# Editing a nanobody against CheY

Target, the chemotaxis protein CheY from Azospirillaceae: MPVAESVRVICVDDQESMLRLHRYAFAQLGIKMVTECTSAAAALEAVRSSDFHLMTLDWNMPGTDGLTLFKMLRGNPKTAKLPIVMVTGNAEEHSVKTAIAAGVRLFLKKPVAVKDLKIRVEAAIGKLT

Starting nanobody: QVQLQESGGGLVQPGGSLRLSCAASGDISGVLRVGWYRQAPGHQRELVAVKIEDVGAFYTESVKGRFTISRDNARKMVYLQMNSLKPEDTAVYYCNAVKIRPRGYSIDADNYWGQGTQVTVSS

The two are predicted to dock like this:
Amino acid sequence: MPVAESVRVICVDDQESMLRLHRYAFAQLGIKMVTECTSAAAALEAVRSSDFHLMTLDWNMPGTDGLTLFKMLRGNPKTAKLPIVMVTGNAEEHSVKTAIAAGVRLFLKKPVAVKDLKIRVEAAIGKLT
Amino acid sequence: QVQLQESGGGLVQPGGSLRLSCAASGDISGVLRVGWYRQAPGHQRELVAVKIEDVGAFYTESVKGRFTISRDNARKMVYLQMNSLKPEDTAVYYCNAVKIRPRGYSIDADNYWGQGTQVTVSS
């Protein structure tokens, strides 16, 4: 059972206001070590230089979008097993089918509610203590 | 661990309706995604509908507006309401449940499938 204070998460969303909401939601779960990235490039650098227990990954981002970043992370041995929660605002049927086919297993709908986040975090890393 | 059994298939005329049921047994905690797939003769199994807990329901284009997936966690049931049926909907329909569990530094996703139920829409 992981201790929430020891959990390291990375949040990727091009909107800083969304990242602040995610940090707040994680803090309510006792998770204080939150790295925020506003682009796929920033996320790739962060995972290269540090280890994380979980990523939340916004689907719609300019440039390299969330599904493309997901595939890149799965192709890299260091991050291939990193639990990733795909965060979506208004997902379309084609996009969801494509994400499922690519191996996305955990989804979260915006706006991120603490209750829904907790369910995905605990499915990914176990019950928090 | 999770066992799925479909029912409610049958023969129906075009324009008719059927409701498929999928009864789950065992421990369904951690099942965050349920779905219906179908396989017609000579084709690969294809996704028809998926319901992702707390996110929504999503459908393949050819059934959107006609089919509705729903889930009753208290009864451990998954349903597919099929309206305005067409001959091209003829297939074996399979219920799917995906259970997510942590495994060390990663996650496991266990896929469970039913045996299938035949739906035949004949002119």
């Amino acid at each position: 059972m992981p201790v929430a204070e020891s959990v390291r998460v990375i949040c990727v969303d091009d909107q800083e206001s969304m990242l602040r909401l995610h940090r707040y939601a994680f803090a309510q779960l006792g998770i204080k070590m939150v790295t925020e990235c506003t682009s796929a490039a920033a996320a790739l650098e962060a995972v290269r230089s540090s280890d994380f227990h979980l990523m939340t990954l916004d689907w719609n981002m300019p440039g390299t979008d969330g599904l493309t970043l997901f595939k890149m992370l799965r192709g890299n041995p260091k991050t291939a097993k990193l639990p990733i929660v795909m965060v979506t605002g208004n997902a379309e049927e084609h996009s969801v089918k494509t994400a499922i086919a690519a191996g996305v297993r955990l989804f979260l709908k915006k706006p991120v509610a603490v209750k829904d986040l907790k369910i995905r975090v605990e499915a990914a890393i176990g019950k928090l203590t | 661990q999770v066992q799925l059994q479909e029912s409610g298939g049958g023969l129906v005329q075009p324009g008719g309706s059927l409701r498929l049921s999928c009864a789950a047994s065992g421990d369904i905690s951690g099942v965050l995604r349920v779905g219906w797939y179908r396989q017609a003769p000579g084709h690969q199994r294809e996704l028809v509908a998926v319901k992702i807990e707390d996110v929504g329901a999503f459908y393949t284009e050819s059934v959107k507006g006609r089919f509705t997936i729903s889930r009753d966690n208290a009864r451990k049931m998954v349903y597919l309401q099929m309206n305005s049926l067409k001959p091209e909907d003829t297939a074996v329909y399979y219920c799917n449940a995906v259970k997510i569990r942590p495994r060390g530094y990663s996650i496991d996703a266990d896929n469970y499938w039913g045996q299938g139920t035949q739906v035949t829409v004949s002119s």

The site spanned the target's strand from Leu106 to Lys109, its neighboring loops, and the helices bearing Glu93 to Ile100 and Asp116 to Ile125. The nanobody approached mainly through CDR2 and CDR3. Numbering is sequential along each chain and follows no antibody scheme. All structures and outcomes here are model predictions, plausible but never measured.

Each variant was built on and compared with the current lead, initially the starting nanobody.

## 1. p.Phe58Trp

Binder Phe58, in CDR2, rested against target Ala91, Glu93 and Val96. The variant ranked far lower and was set aside. The model could not place it reliably, perhaps because the larger indole fitted poorly against this helix.

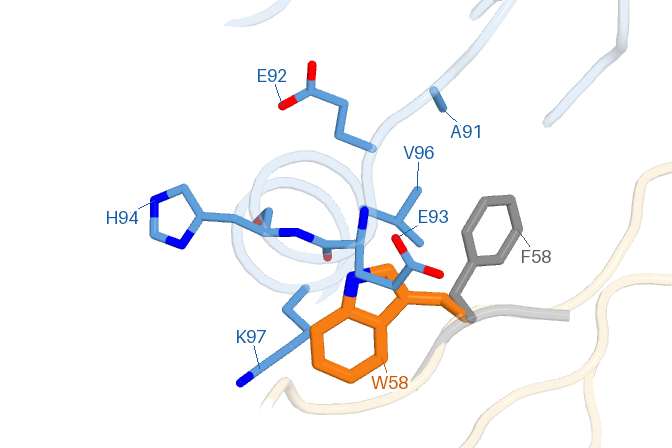
The p.Phe58Trp edit overlaid on the earlier pose near target Ala91, Glu93 and Val96, with the old side chain gray, the new one orange and target residues blue. These views use one predicted model apiece and draw its polar contacts as dashes; a bond that most other predictions lack is treated as absent in the text.

## 2. p.Glu53Lys

In CDR2, binder Glu53 formed a backbone hydrogen bond with target Arg120. Predicted affinity was much lower, and the binding pose became uncertain. Lysine keeps the same backbone, so a likelier cause was the new positive charge near the arginine.

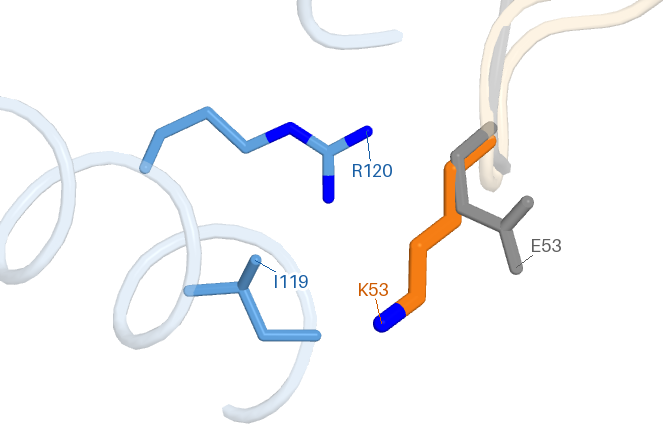
The p.Glu53Lys edit on the earlier pose, beside target Ile119 and Arg120.

## 3. p.Ile52Val

Binder Ile52, also in CDR2, lay against target Phe107. This variant came out far behind in the prediction, without a dependable pose. Valine is one carbon smaller and may have filled the hydrophobic space less completely, though the size of the loss was surprising.

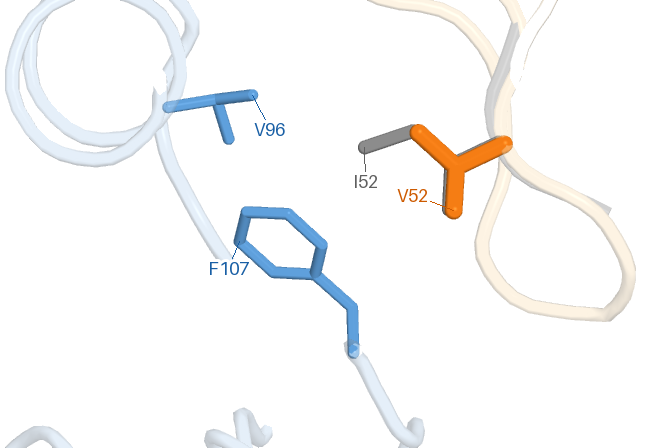
The p.Ile52Val edit on the earlier pose, with target Val96 and Phe107.

## 4. p.Tyr105Asp

Binder Tyr105, in CDR3, only grazed target Lys81 and Pro83. The predicted effect was strongly negative, and no trustworthy complex emerged. Such faint contacts did not explain the loss; the ring may have helped shape the loop.

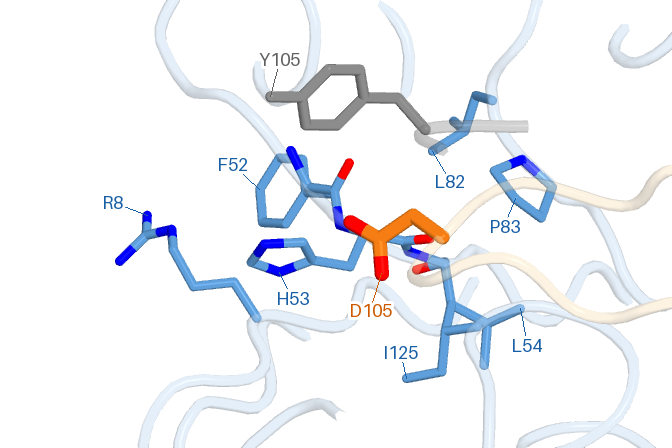
The p.Tyr105Asp edit on the earlier pose, near target His53, Pro83 and Ile125.

## 5. p.Asp54Glu

Binder Asp54, in CDR2, made a salt bridge with target Arg120 while touching the like-charged target Asp116. The edit was predicted to weaken binding greatly, and the pose was unresolved. With the charge unchanged, length probably mattered: an extra methylene could misalign the bridge or bring the two acids closer.

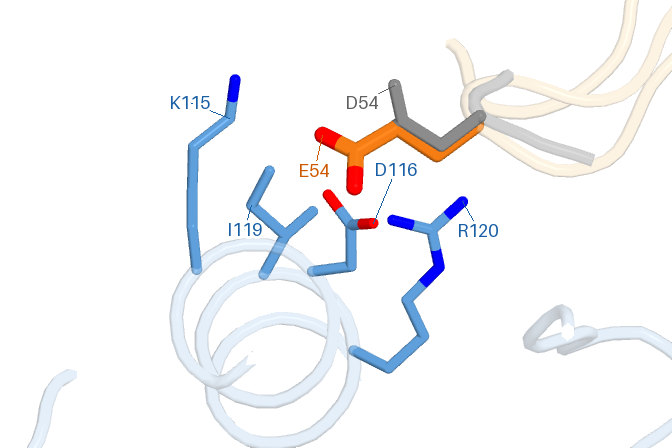
The p.Asp54Glu edit on the earlier pose, by target Asp116 and Arg120.

## 6. p.Arg101Ile + p.Pro102Leu + p.Tyr105Ser

All three positions lay in CDR3. Binder Arg101 brushed target Ala123, binder Pro102 sat against target Ile125 and Gly126, and binder Tyr105 skimmed target Lys81 and Pro83. The combination ranked far lower and could not be positioned with confidence. Losing proline's rigidity may have loosened the loop, but the edits could not be judged separately.

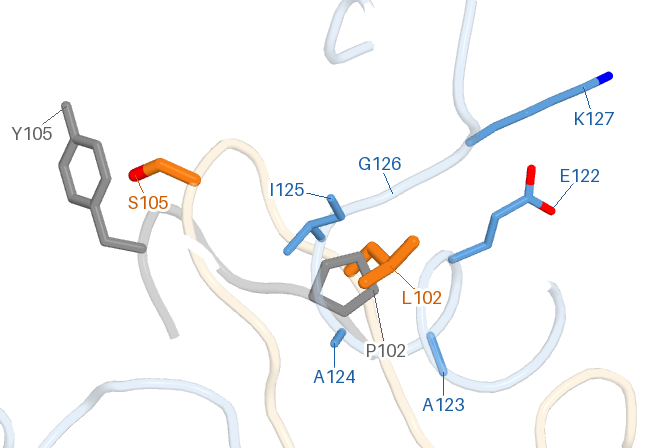
The p.Pro102Leu and p.Tyr105Ser edits on the earlier pose, near target Ala123, Ile125 and Gly126.

## 7. p.Ser106Asp

Binder Ser106, in CDR3, touched target Lys81. Predicted affinity was far lower, with no settled binding geometry. An acid beside a lysine might seem attractive, but a charged group is costly to strip of water unless it pairs well. The contacts left the actual cause open.

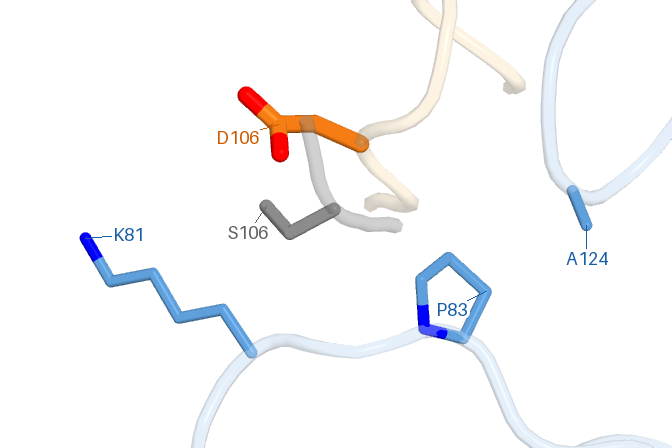
The p.Ser106Asp edit on the earlier pose, with target Lys81, Pro83 and Ala124.

## 8. p.Arg101Lys

Binder Arg101 had only a glancing contact with target Ala123. The variant ranked about level with the current lead and was not adopted. Lysine touched Ala123 just as lightly, suggesting that either long, basic side chain served at this peripheral position.

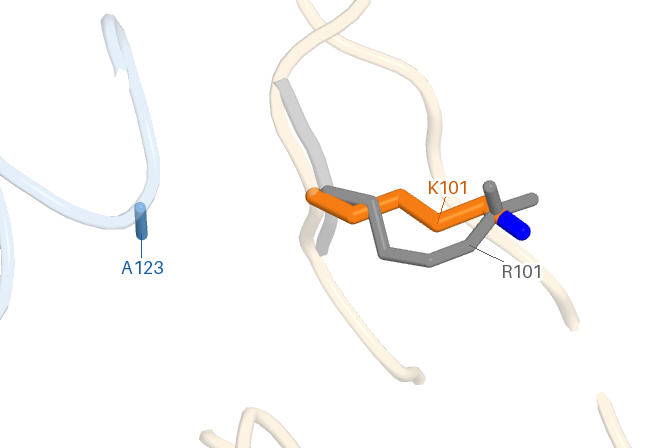
The p.Arg101Lys edit beside target Ala123.

## 9. p.Asp54Leu

This edit replaced the binder aspartate lying between target Asp116 and its salt-bridge partner, target Arg120. The variant came out behind in the prediction.

Leucine nestled against target Asp116, Ile119 and Arg120, removing both the repulsion and the salt bridge. Elsewhere, binder Leu32 lost target Ile119, and binder Tyr105 reached target His53. The new packing apparently did not repay the lost bridge. Since glutamate had fared worse still, the position seemed to favor aspartate's particular combination of charge and reach.

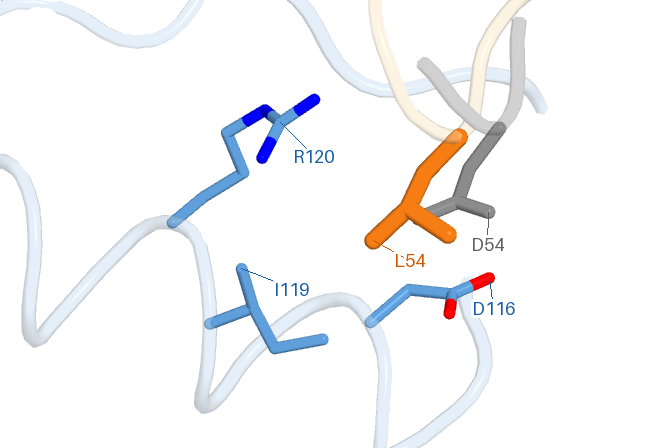
The p.Asp54Leu edit among target Asp116, Ile119 and Arg120.

## 10. p.Glu53Val + p.Tyr105Ala + p.Ser106Tyr

Binder Glu53 had its backbone hydrogen bond to target Arg120, binder Tyr105 lightly met target Lys81 and Pro83, and binder Ser106 leaned on that same lysine. The predicted effect was sharply negative, and the model found no convincing arrangement. Each position had already proved sensitive alone, so no single edit could be blamed.

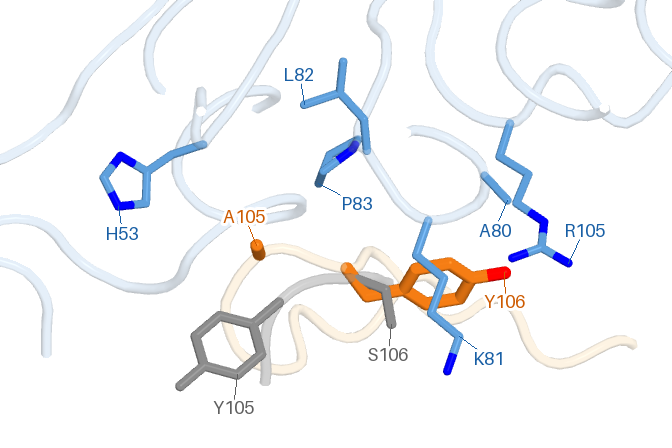
The p.Ser106Tyr and p.Tyr105Ala edits on the earlier pose, near target His53, Lys81 and Pro83.

## 11. p.Tyr59Arg + p.Pro102Ile + p.Ile107Leu

Binder Tyr59, in CDR2, grazed target Glu93, and binder Pro102 met target Ile125 and Gly126. Binder Ile107, in CDR3, lay against target Pro83, Arg105, Leu106 and Ala124, with a backbone hydrogen bond to that arginine. Together the edits were predicted to weaken binding severely, leaving the pose in doubt. Proline was again lost, though either other edit could have been responsible.

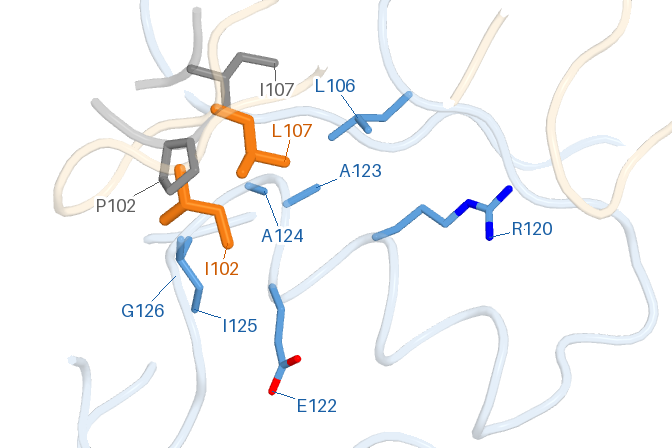
The p.Ile107Leu and p.Pro102Ile edits on the earlier pose, by target Leu106, Ala124 and Ile125.

## 12. p.Ile52Leu + p.Asp54Glu + p.Tyr105Asp

Binder Ile52 contacted target Phe107, binder Asp54 bridged to target Arg120, and binder Tyr105 brushed target Lys81 and Pro83. This variant ranked far lower and lacked a reliable pose. Both p.Asp54Glu and p.Tyr105Asp had been damaging alone, so the result revealed little about leucine at position 52.

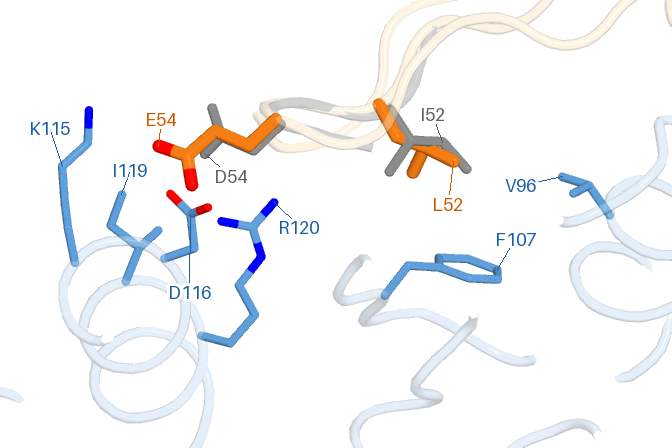
The p.Asp54Glu and p.Ile52Leu edits on the earlier pose, with target Phe107, Asp116 and Arg120.

## 13. p.Asp108Glu

Binder Asp108, in CDR3, made only marginal contact with target Arg105. Predicted affinity was higher, and the variant became the current lead. Glutamate's contact with the arginine remained marginal. A longer acid might feel that positive charge more favorably, but no salt bridge appeared and the contacts did not explain the gain.

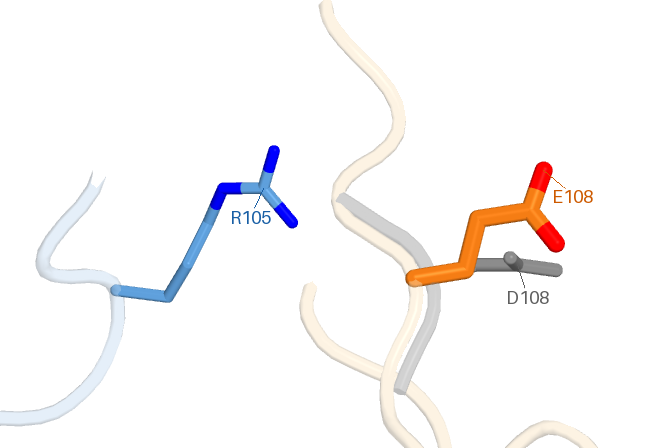
The p.Asp108Glu edit near target Arg105.

## 14. p.Ile107Tyr

In the current lead, binder Ile107 sat among target Pro83, Arg105, Leu106 and Ala124. The variant fell far behind in the prediction and was dropped. Its pose was too uncertain to interpret; possibly the loop, as it then stood, could not seat the larger ring.

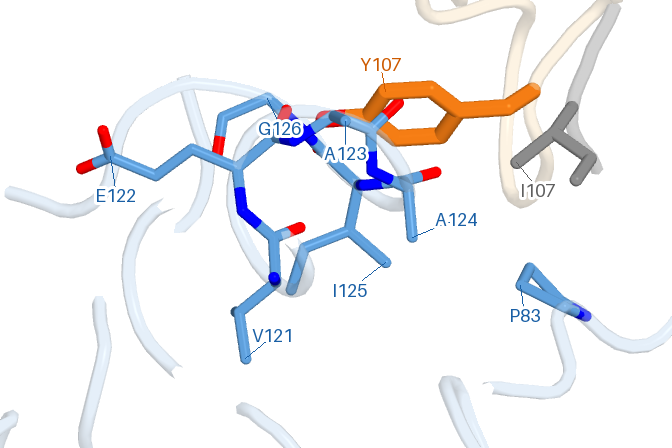
The p.Ile107Tyr edit on the earlier pose, near target Pro83, Ala124 and Ile125.

## 15. p.Gly30Asn + p.Ile100Leu + p.Ile107Tyr

Binder Gly30, in CDR1, had no consistent target contact. Binder Ile100, in CDR3, touched target Arg105, Leu106 and Ala123, while binder Ile107 met target Pro83, Arg105, Leu106 and Ala124. The combination ranked higher and became the current lead, retaining Glu108.

The new Asn30 reached target Ala123. Leu100 kept target Leu106 and Ala123 but let go of Arg105, and Tyr107 kept the partners of the isoleucine it replaced. Binder Tyr105 gained target Pro2 and Ile125, while binder Ser106 left target Lys81.

Because p.Ile107Tyr alone had ranked far lower, its effect evidently depended on one or both companions. Leucine branches farther from the backbone than isoleucine and may have made room for the ring, but the gain could only be credited to the set.

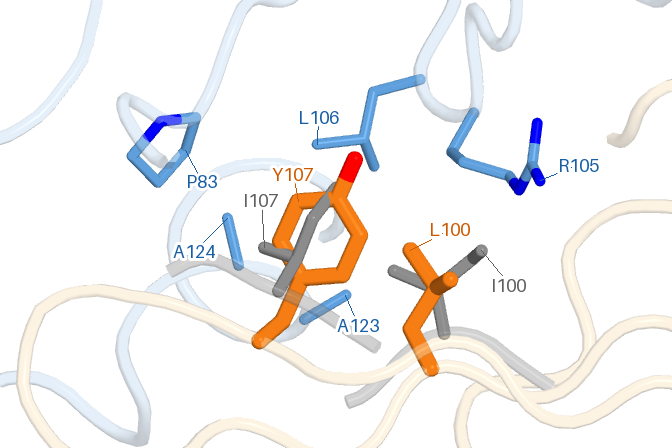
The p.Ile107Tyr and p.Ile100Leu edits against target Pro83, Arg105, Leu106, Ala123 and Ala124.

## 16. p.Ile52Val + p.Gly104Trp + p.Tyr105Phe

Binder Ile52 rested on target Phe107, and binder Gly104, in CDR3, skimmed target Ile125. Binder Tyr105 now lay against target Pro2, His53 and Ile125. The predicted effect was heavily negative, and the current lead stood.

Val52 still touched target Phe107. Trp104 took up target Pro2 and His53, while Phe105 met target Phe52 and His53 and no longer Pro2 or Ile125. In CDR2, binder Val55 lost target Leu108, binder Asp54 shifted its packing from target Asp116 to Arg120, and binder Tyr59 gained a backbone hydrogen bond to target Lys97. The tryptophan may have displaced its neighbor, but p.Ile52Val had been costly alone and could also account for the loss.

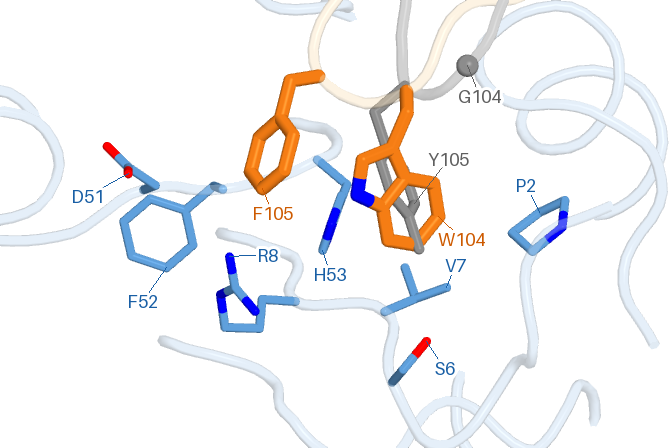
The p.Tyr105Phe and p.Gly104Trp edits near target Pro2, Phe52 and His53.

## 17. p.Arg33Ile

Binder Arg33, in CDR1, lay on target Ile100, close to the like-charged target Arg105. The edit was predicted to strengthen binding and was carried into the current lead. Isoleucine gave up target Ile100 and settled against target Arg105 and Phe107. The benefit probably came from relieving the repulsion while placing a hydrophobic side chain beside the aromatic ring.

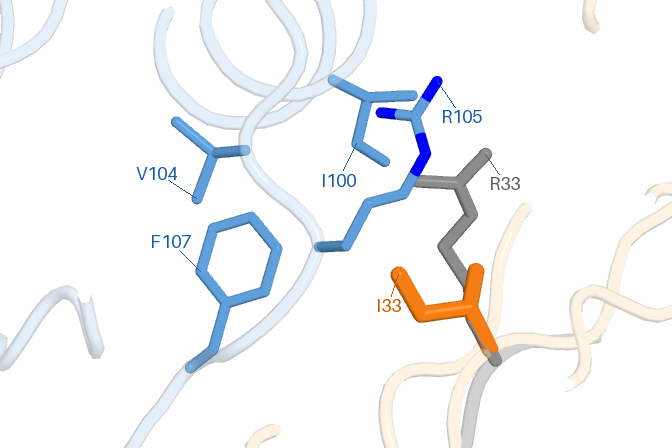
The p.Arg33Ile edit with target Ile100, Arg105 and Phe107.

## 18. p.Tyr105Asp

Unlike in variant 4, binder Tyr105 began in contact with target Pro2, His53 and Ile125. The variant ranked far lower and was not kept.

Aspartate left that patch and only brushed target Lys81 and Pro83. Binder Tyr107 also lost target Arg105, although binder Thr60 gained a hydrogen bond to target Lys97 and binder Pro102 reached target Ala124. A small acid probably could not replace the ring's packing or, as the earlier result suggested, its support for the loop.

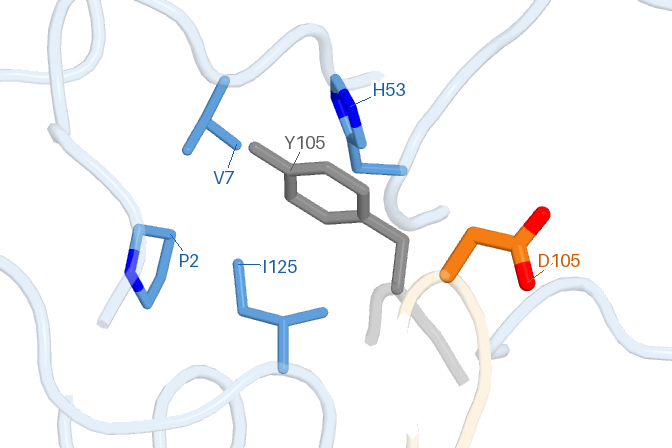
The p.Tyr105Asp edit with target Pro2, Val7, His53 and Ile125.

## The best design and what the target favors

Variant 17 was the best overall, carrying p.Gly30Asn + p.Arg33Ile + p.Ile100Leu + p.Ile107Tyr + p.Asp108Glu. It ranked far higher than the starting nanobody, and its interface was predicted with confidence.

Final sequence: QVQLQESGGGLVQPGGSLRLSCAASGDISNVLIVGWYRQAPGHQRELVAVKIEDVGAFYTESVKGRFTISRDNARKMVYLQMNSLKPEDTAVYYCNAVKLRPRGYSYEADNYWGQGTQVTVSS

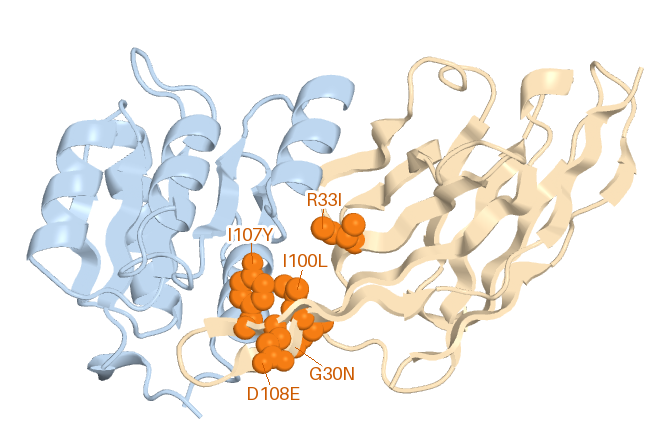
The whole final complex, with the target pale blue, the binder pale orange and side chains that differ from the start as orange spheres.

The predictions favored hydrophobic cover for the target's strand: binder Ile33, Ile52 and Val55 around target Phe107, and binder Leu100 on target Leu106. Along the helices, binder Phe58 met target Val96, while binder Leu32 and Asn30 met target Ile119 and Ala123. Framework residues Leu47 and Lys64 added packing against target Lys97 and a salt bridge to target Glu93, respectively, though neither was varied.

Near target Arg120, the preferred arrangement was binder Glu53 followed by a short acid, Asp54. Near target Arg105, it was a nonpolar side chain at binder position 33 and glutamate at 108. In CDR3, the best design kept Pro102 and Tyr105 against target Ile125, with Tyr107 beside target Pro83 and Ala124. That last tyrosine was favored only in the company of Asn30 and Leu100.

The predictions argued against positive charges at binder positions 33 and 53, near the target's arginines, and against aspartate at 105 or 106. They also disfavored seemingly conservative size changes in CDR2: valine at 52, glutamate at 54 and tryptophan at 58.